# Antibody recognition of a Sporomusa DUF2188 protein

The target is a DUF2188 domain-containing protein from Sporomusa.

Target sequence: MAKIKIYKVCSDSNWCAFKTIDSAVALIAAEIEAEAEDMKIGEETRGYYIAVTEMTEEEYDNLPDFNGF

Starting Fv, with heavy chain (HC) and light chain (LC) each numbered sequentially: VH: EVQLQESGAELVRPGTSVKMSCKAAGYIFTNFYIGWVKQRPGHGLEWIGDIDLGNGKTNYNEKFKGKATLTADTSSSTAYMQLSSLTSEDSALYYCARSGPQFKRTFGYWGQGTLVTVSA VL: DIVMTQSPASLSASVGETVTITCRASENIKYYVTWYQQKQGKSPQLLVYNARIRNEGVPSRFSGSGSGTQFSLKINSLQPEDFGSYYCQHTYSLPWTFGTGTKLEIK

A model of the two together, with the target as the first chain:
């Protein structure tokens, strides 16, 4: 039906979706902070990017469970 | 608007069972999980278990296996919890709650609670 | 089971103050922490999930932070409606245990 703007947080072939950019950025911050806790010289975090798209509210509500990258 | 309406207070005797309900409205019932939480005065919150309404799968806190049974009726958009072999330790306020999309272990919408009192 | 230890157990503060409530996990749970608010006589309300993501409609004066074993919920410029109890919960591994709670009272 009517489509809503969606911010996908993507890394490799995995992603999750948010209705606001604020939430998408918050997830990226949480992921990077968790990774960085034990990083050594020469290591790097995963790459993350945001893809802006759209879907219906029904499609959004039916997204599969997301348990991390 | 998402709404969860729980059944009324129960006064029951030790050794019996009670079945409470959580009627959902304002969303597609089968797309989400319903979780159940116990609250006793001075004991905070305890997660009992949840049910995936799309396929009927349940997860239970081991502490509540054999005590609680989670079911649902998709035709009436109602989730149920049955508590068996009641003791005074089961006297509590019991909440149902609906998961969010994608993060089905977090609960964004809550019922008003069902008070269960187990009295001799 | 993973134990979630909240502190303080109770806290008195005035409207307009900034407060921080903490939650420590007994093992590394990455960012899988959820914060709930419960006002007297009401159901819990979701504030923050995945350590930092505010639920829809939650005012920006609430912010979550932390990773690993140490987590915080900060409430800037307290409003009258913010008084009540606050609970953390982890969702890293079964069972999803709650912290013991923090009661935030008006001074």
């Amino acid at each position: 039906m009517a489509k809503i703007k969606i911010y996908k947080v993507c890394s490799d072939s995995n992603w999750c979706a948010f209705k606001t950019i604020d939430s998408a950025v918050a997830l990226i911050a949480a992921e990077i902070e968790a990774e960085a806790e034990d990083m050594k010289i020469g290591e790097e975090t995963r790459g993350y990017y945001i893809a802006v798209t759209e879907m219906t509210e029904e499609e959004y509500d039916n997204l599969p469970d997301f348990n991390g990258f | 608007e998402v709404q969860l309406q729980e059944s009324g207070a129960e006064l029951v005797r030790p050794g019996t069972s009670v079945k409470m309900s959580c009627k959902a409205a304002g969303y597609i019932f089968t797309n989400f999980y319903i979780g159940w939480v116990k609250q006793r005065p001075g004991h905070g919150l305890e997660w009992i278990g949840d049910i995936d309404l799309g396929n009927g799968k349940t997860n239970y806190n081991e502490k509540f296996k054999g005590k609680a049974t989670l079911t649902a009726d998709t035709s009436s958009s109602t989730a149920y919890m049955q508590l068996s072999s009641l003791t005074s330790e089961d006297s509590a306020l019991y909440y149902c709650a609906r998961s969010g999309p994608q993060f089905k272990r977090t609960f964004g919408y809550w019922g008003q609670g069902t008070l269960v009192t187990v009295s001799a | 089971d993973i134990v979630m230890t909240q502190s303080p157990a109770s806290l008195s503060a005035s409207v307009g103050e900034t407060v921080t409530i903490t939650c420590r996990a007994s093992e590394n749970i990455k960012y899988y922490v959820t914060w709930y608010q419960q006002k007297q006589g009401k159901s819990p309300q979701l504030l923050v999930y995945n350590a930092r993501i505010r639920n829809e409609g939650v005012p920006s004066r609430f912010s979550g932070s932390g990773s690993g074993t140490q987590f915080s919920l900060k409430i800037n410029s307290l409003q009258p409606e913010d008084f009540g109890s606050y609970y953390c919960q982890h969702t890293y591994s079964l069972p999803w245990t709650f912290g013991t709670g923090t009661k935030l009272e008006i001074k």

All structures here are computed, and the effects on binding are estimates that no experiment has tested.

## The HC edge and the CDR-H3 tip

The first variant combines HC N31A with LC Y32D and Y49G, and predicted binding is sharply reduced. In the starting design, HC Asn31 hydrogen-bonds to target Asn62, while both tyrosines only graze the target. Alanine cannot keep that bond, and removing two rings may unsettle the LC loops. The variant yields no reliable pose, so the cause stays open.

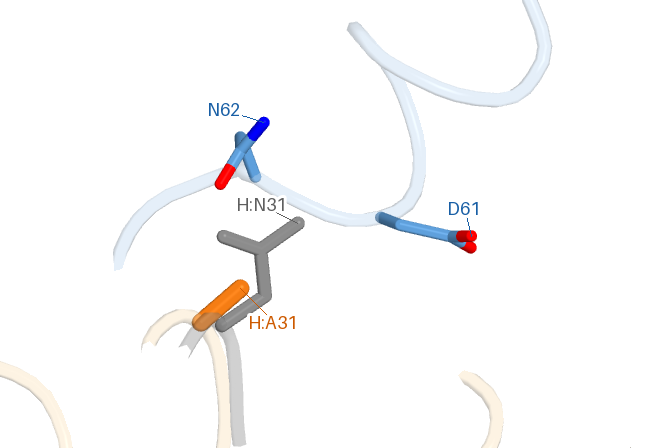
HC N31A, laid onto the starting pose near target Asp61 and Asn62, with the old side chain gray, the new one orange and target residues blue. Only one of the repeated predictions is pictured each time, with dashes for its possible hydrogen bonds; the text counts only contacts that most of the models share.

With HC P101V and LC N28K, predicted binding is improved. Valine rests against target Tyr60 and Asp61, as proline did, although HC Phe32 loses touch with Asp61. In CDR-L1, Asn28 had no lasting partner, whereas the longer, positive lysine forms a salt bridge with target Asp38. That pairing is a plausible source of the gain, but neither mutation is tested alone. Both are carried forward.

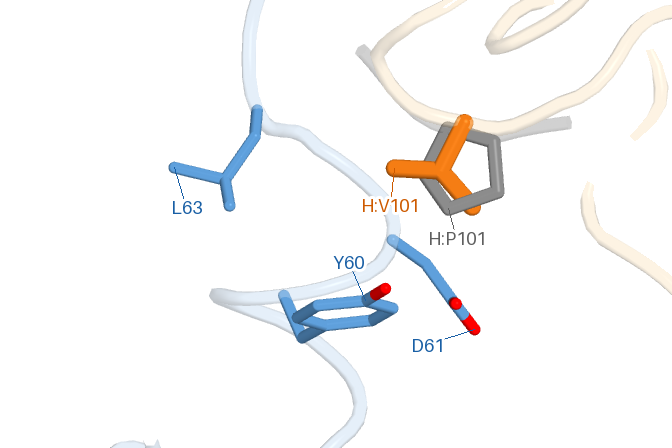
HC P101V beside target Tyr60, Asp61 and Leu63.

A variant carrying HC N31T, HC F103K and LC Y49F comes out behind the best design so far in the prediction. HC Phe103 lay against target Phe18 and Phe66; lysine gives up that aromatic packing and makes only a backbone hydrogen bond to target Asp65. Neighboring CDR-H3 contacts rearrange, and HC Thr31 loses the bond to target Asn62. New packing between LC Phe49 and target Phe18 apparently cannot compensate.

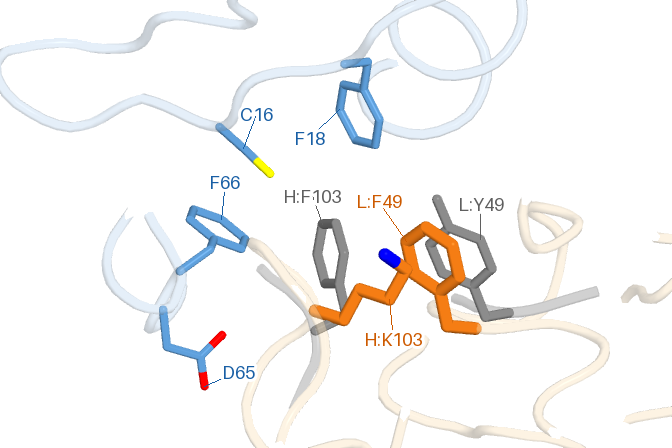
HC F103K and LC Y49F near target Cys16, Phe18, Asp65 and Phe66.

Predicted binding is reduced by HC F103Y together with LC Y31H and R54Q. HC Tyr103 keeps the aromatic contacts and also touches target Cys16, while LC residue 54 skims target Ser23 before and after. The smaller LC His31 still hydrogen-bonds to target Glu31 but no longer reaches Leu27. Thinner coverage of the helix may matter, as may the hydroxyl added to a nonpolar patch.

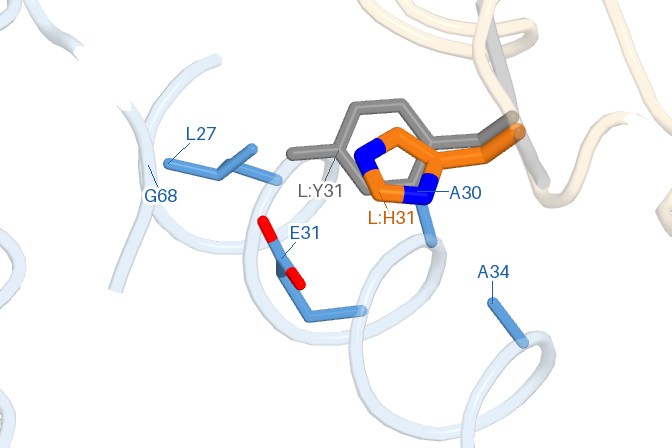
LC Y31H among target Leu27, Ala30, Glu31 and Ala34.

## The acidic helix and the flanking loops

LC Y31R and R52E put the next variant far behind in the prediction. Arg31 makes a salt bridge with target Glu31 but sacrifices the tyrosine's packing on Leu27. In CDR-L2, Arg52 lay over target Ala29 and Ala30 and paired with Glu33; glutamate instead sets a negative charge beside that acid. Repulsion probably contributes, and LC Lys30 and Ser67 lose their helix contacts as well.

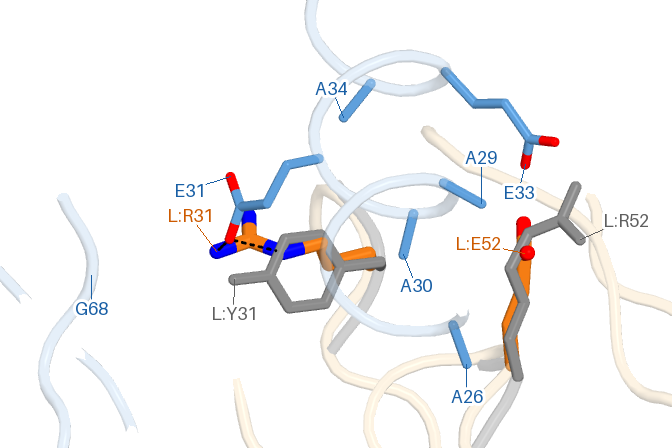
LC Y31R and R52E along target Ala29, Ala30, Glu31 and Glu33.

Combining HC N31Q, HC V101H and LC K30R reduces predicted binding. HC Gln31 preserves the bond to target Asn62. HC His101 keeps the valine's contacts and adds a hydrogen bond to target Tyr60, and LC Arg30 adds a salt bridge to target Glu31. These contacts do not explain the decline, though polar groups must shed water to pair, so extra bonds need not pay.

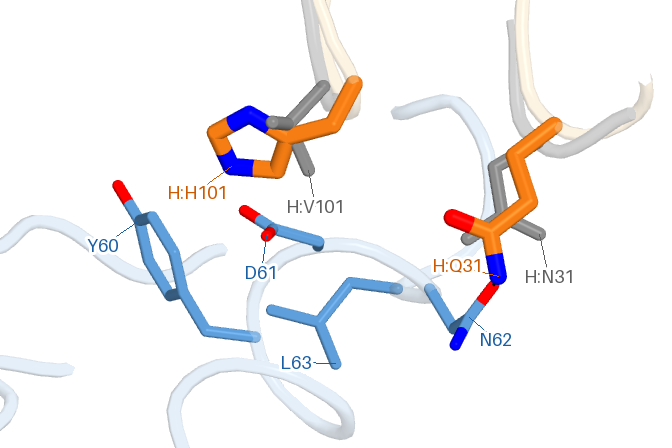
HC V101H and N31Q near target Tyr60, Asp61, Asn62 and Leu63.

For HC N31D with LC Y32H and R52T, the prediction shows a large drop in binding. HC Asp31 still touches target Asn62 but loses the hydrogen bond, and LC His32 only brushes target Asn67. Short, neutral LC Thr52 gives up both the packing on target Ala29 and Ala30 and the salt bridge to Glu33. This suggests that the site needs reach and positive charge, beyond merely avoiding an acid.

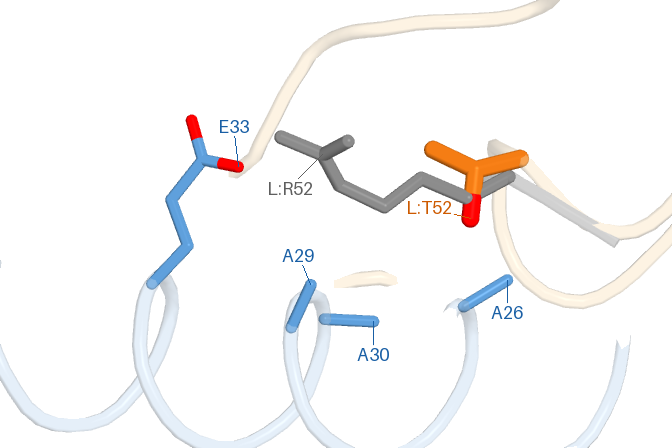
LC R52T facing target Ala26, Ala29, Ala30 and Glu33.

When LC Y32H is paired with LC Y49V, predicted binding is essentially unchanged. Neither tyrosine had a firm hold on the target, and neither replacement gains one. Some contacts shift elsewhere, including loss of the bond between HC Asn31 and target Asn62. This tolerance makes Y32H and that lost bond less likely explanations for the preceding drop, pointing more toward LC residue 52. The mutations are not retained.

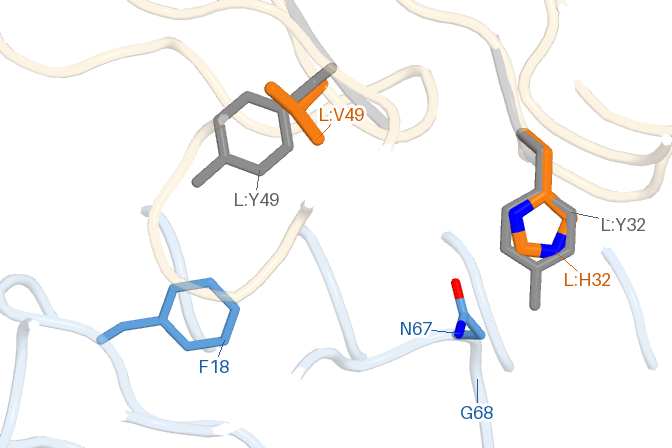
LC Y32H and Y49V near target Phe18, Asn67 and Gly68.

The variant with LC K28Y and I53F falls far behind in the prediction. Tyrosine removes the charge that paired with target Asp38. LC Ile53 nestled among target Phe18, Ser23, Ala26 and Leu27, where a strand meets the helix, and a rigid ring may be too bulky there. No dependable pose emerges, so crowding remains a conjecture.

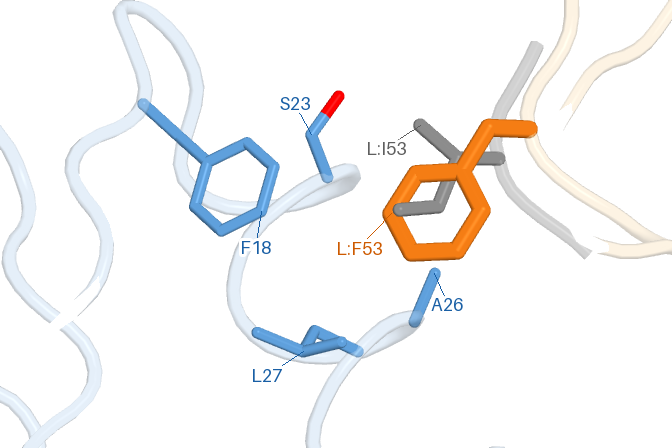
LC I53F with target Phe18, Ser23, Ala26 and Leu27.

HC I28T, LC R52K and LC W96L together improve predicted binding. LC Lys52 keeps the arginine's packing on target Ala29 and Ala30 and its salt bridge with Glu33, as expected of another long, positive side chain. HC Thr28 hydrogen-bonds to target Glu58, where isoleucine no longer had a stable contact. LC residue 96 stays clear of the target. The credit cannot be divided, and all three join the best design so far.

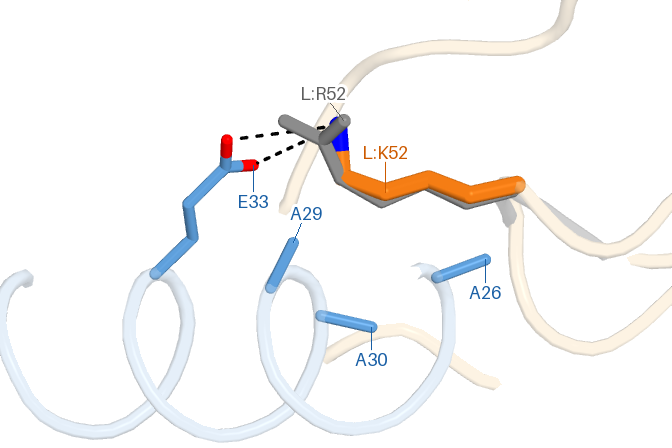
LC R52K across target Ala26, Ala29, Ala30 and Glu33.

## The base and tip of CDR-H3

With HC G100I, F107L and G108A, the design comes out ahead in the prediction. None of these positions has a persistent target contact before or after, and HC Phe32 slips away from target Asp61, so direct contacts do not account for the gain. Replacing flexible glycines might steady the loop that presents HC residues 101 to 104. All three mutations are kept.

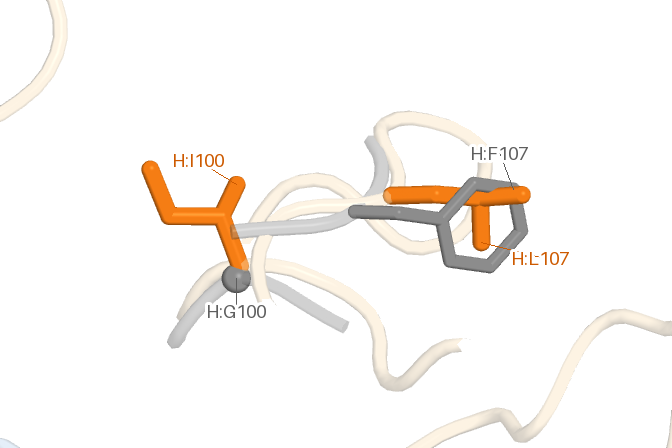
HC G100I and F107L, with no target residue close enough to be drawn.

Predicted binding is greatly reduced by HC V101I and K104D. Isoleucine touches target Tyr60 and Asp61 just as valine did. Lys104 lay against target Asp65; aspartate stays there and gains a backbone hydrogen bond, but brings two negative charges together. Repulsion is the likelier cause, although the larger side chain at 101 and lost packing between LC Tyr31 and target Leu27 may contribute.

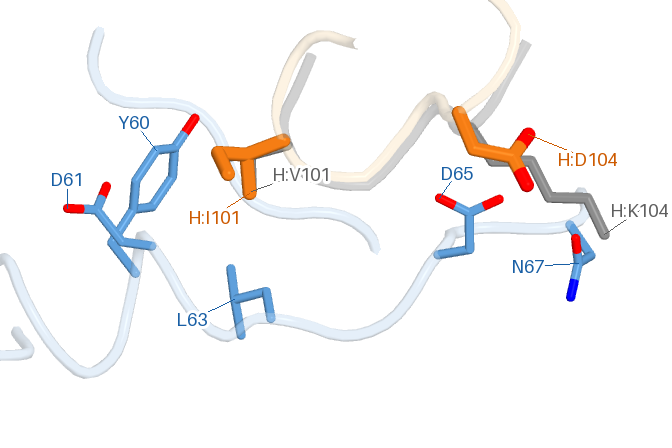
HC V101I and K104D near target Tyr60, Asp61, Leu63 and Asp65.

A variant with HC F32Y, HC F103S and LC N50L trails the best design so far in the prediction. HC Tyr32 gains a hydrogen bond to the backbone of target Asp61, and LC Leu50, like asparagine, only skirts target Leu27 and Ala30. HC Ser103 repeats the pattern seen with lysine: a backbone bond to target Asp65 replaces packing on Phe18 and Phe66. Uncovering those rings probably outweighs the polar gains.

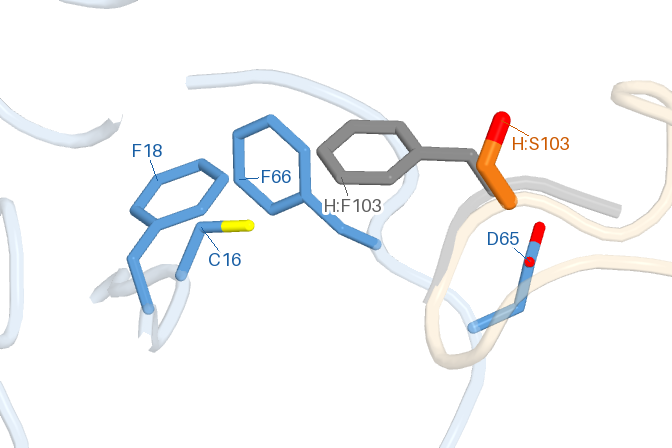
HC F103S near target Cys16, Phe18, Asp65 and Phe66.

## The hydrophobic patch and its rim

LC K30R, Y49F and N50L leave predicted binding about the same. Arg30 keeps the lysine's contact with target Ala34 and again bridges to Glu31, while residues 49 and 50 remain marginal. The added salt bridge brings no evident benefit, and the set is not adopted. Since each mutation appeared earlier in a variant that fell behind, those losses more plausibly arose from the accompanying changes.

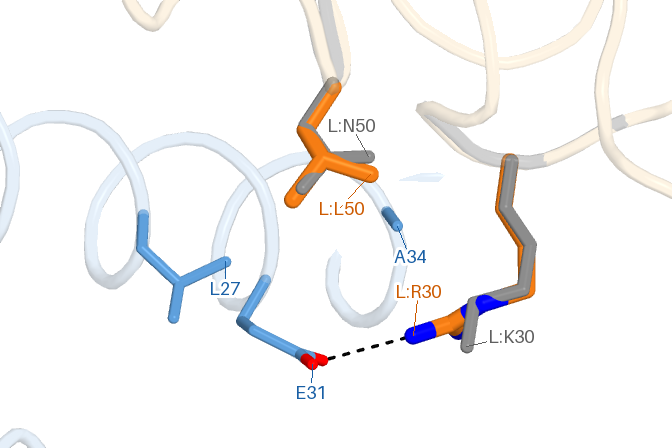
LC K30R and N50L near target Leu27, Glu31 and Ala34.

HC F103L with LC I53L comes out far behind in the prediction. LC Leu53 touches the same target residues as isoleucine, though its different branching could fit less well. HC Leu103 loses target Phe18 and only grazes Phe66, so hydrophobicity alone seems unable to replace the flat ring. Because lysine and serine at 103 accompanied smaller declines, I53L may share responsibility.

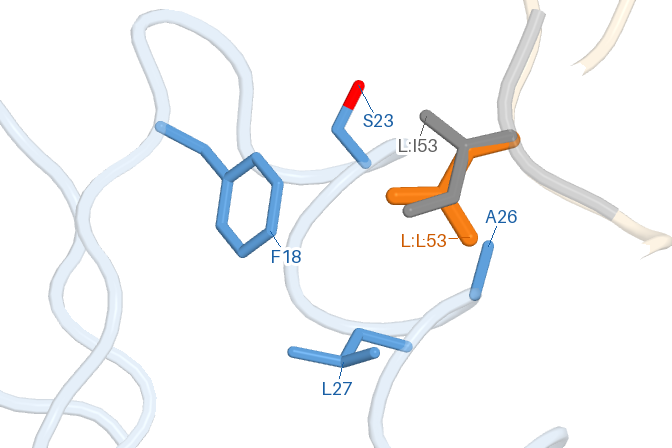
LC I53L among target Phe18, Ser23, Ala26 and Leu27.

Predicted binding is roughly unchanged with HC K57E, HC T106V and LC K28N. Neither HC position engages the target. Restoring LC Asn28 trades the salt bridge with target Asp38 for a hydrogen bond to Glu37, and LC Ser67 gains a bond to the backbone of target Ala34. The bridge therefore looks replaceable, which cautions against crediting it alone for the earlier gain. The best design so far stands.

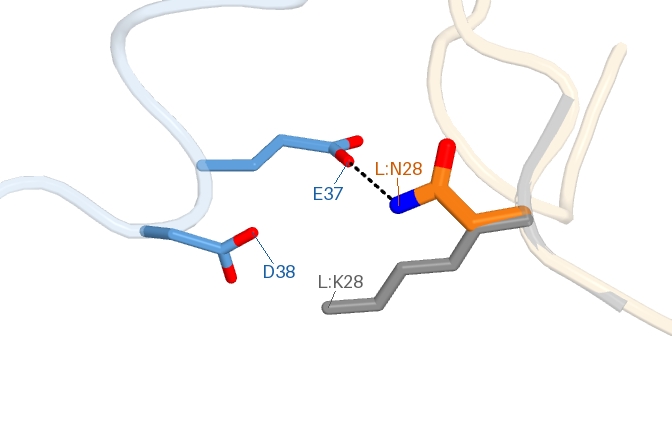
LC K28N beside target Glu37 and Asp38.

## The assembled interface

The best design overall carries HC I28T, G100I, P101V, F107L and G108A, plus LC N28K, R52K and W96L. Its predicted binding is greatly improved over the start, and its interface is modeled with confidence.

Final sequences: VH: EVQLQESGAELVRPGTSVKMSCKAAGYTFTNFYIGWVKQRPGHGLEWIGDIDLGNGKTNYNEKFKGKATLTADTSSSTAYMQLSSLTSEDSALYYCARSIVQFKRTLAYWGQGTLVTVSA VL: DIVMTQSPASLSASVGETVTITCRASEKIKYYVTWYQQKQGKSPQLLVYNAKIRNEGVPSRFSGSGSGTQFSLKINSLQPEDFGSYYCQHTYSLPLTFGTGTKLEIK

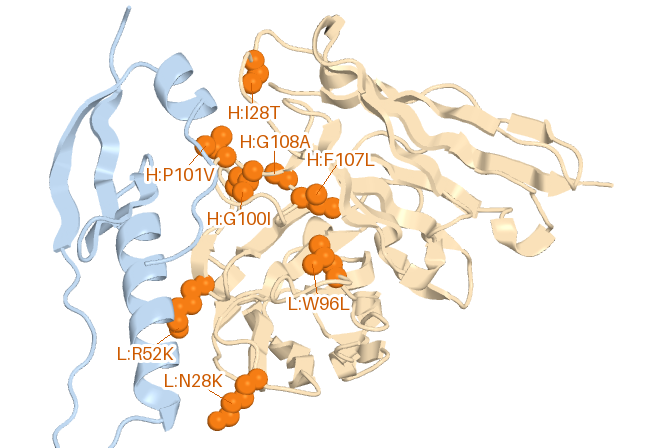
The whole final complex, with the target pale blue, the binder pale orange and side chains that differ from the start as orange spheres.

On the HC, the predictions favor a CDR-H3 tip with compact Val101 against target Tyr60 and Asp61, and aromatic Phe103 against target Phe18 and Phe66. Between them, Gln102, never varied, hydrogen-bonds to the backbone of target Ala17 and Phe66. Lys104 suits the neighborhood of target Asp65. The mutations at the loop's base appear to help indirectly.

On the LC, they favor Ile53 in the hollow formed by target Phe18, Ser23, Ala26 and Leu27, and Tyr31 covering target Leu27 and Ala30 while bonding to Glu31. Position 52 calls for a long, positive side chain that reaches target Glu33. Position 28 accepts lysine or asparagine near target Glu37 and Asp38, and positions 32, 49 and 50 tolerate some substitution.

Although mutations were always tested in groups, the predictions argue against acids at LC 52 or HC 104, a short neutral residue at LC 52, and replacing HC Phe103, LC Tyr31 or LC Ile53. They favor close nonpolar packing bordered by positive charge, and give little reward for extra polar bonds gained at the expense of that packing.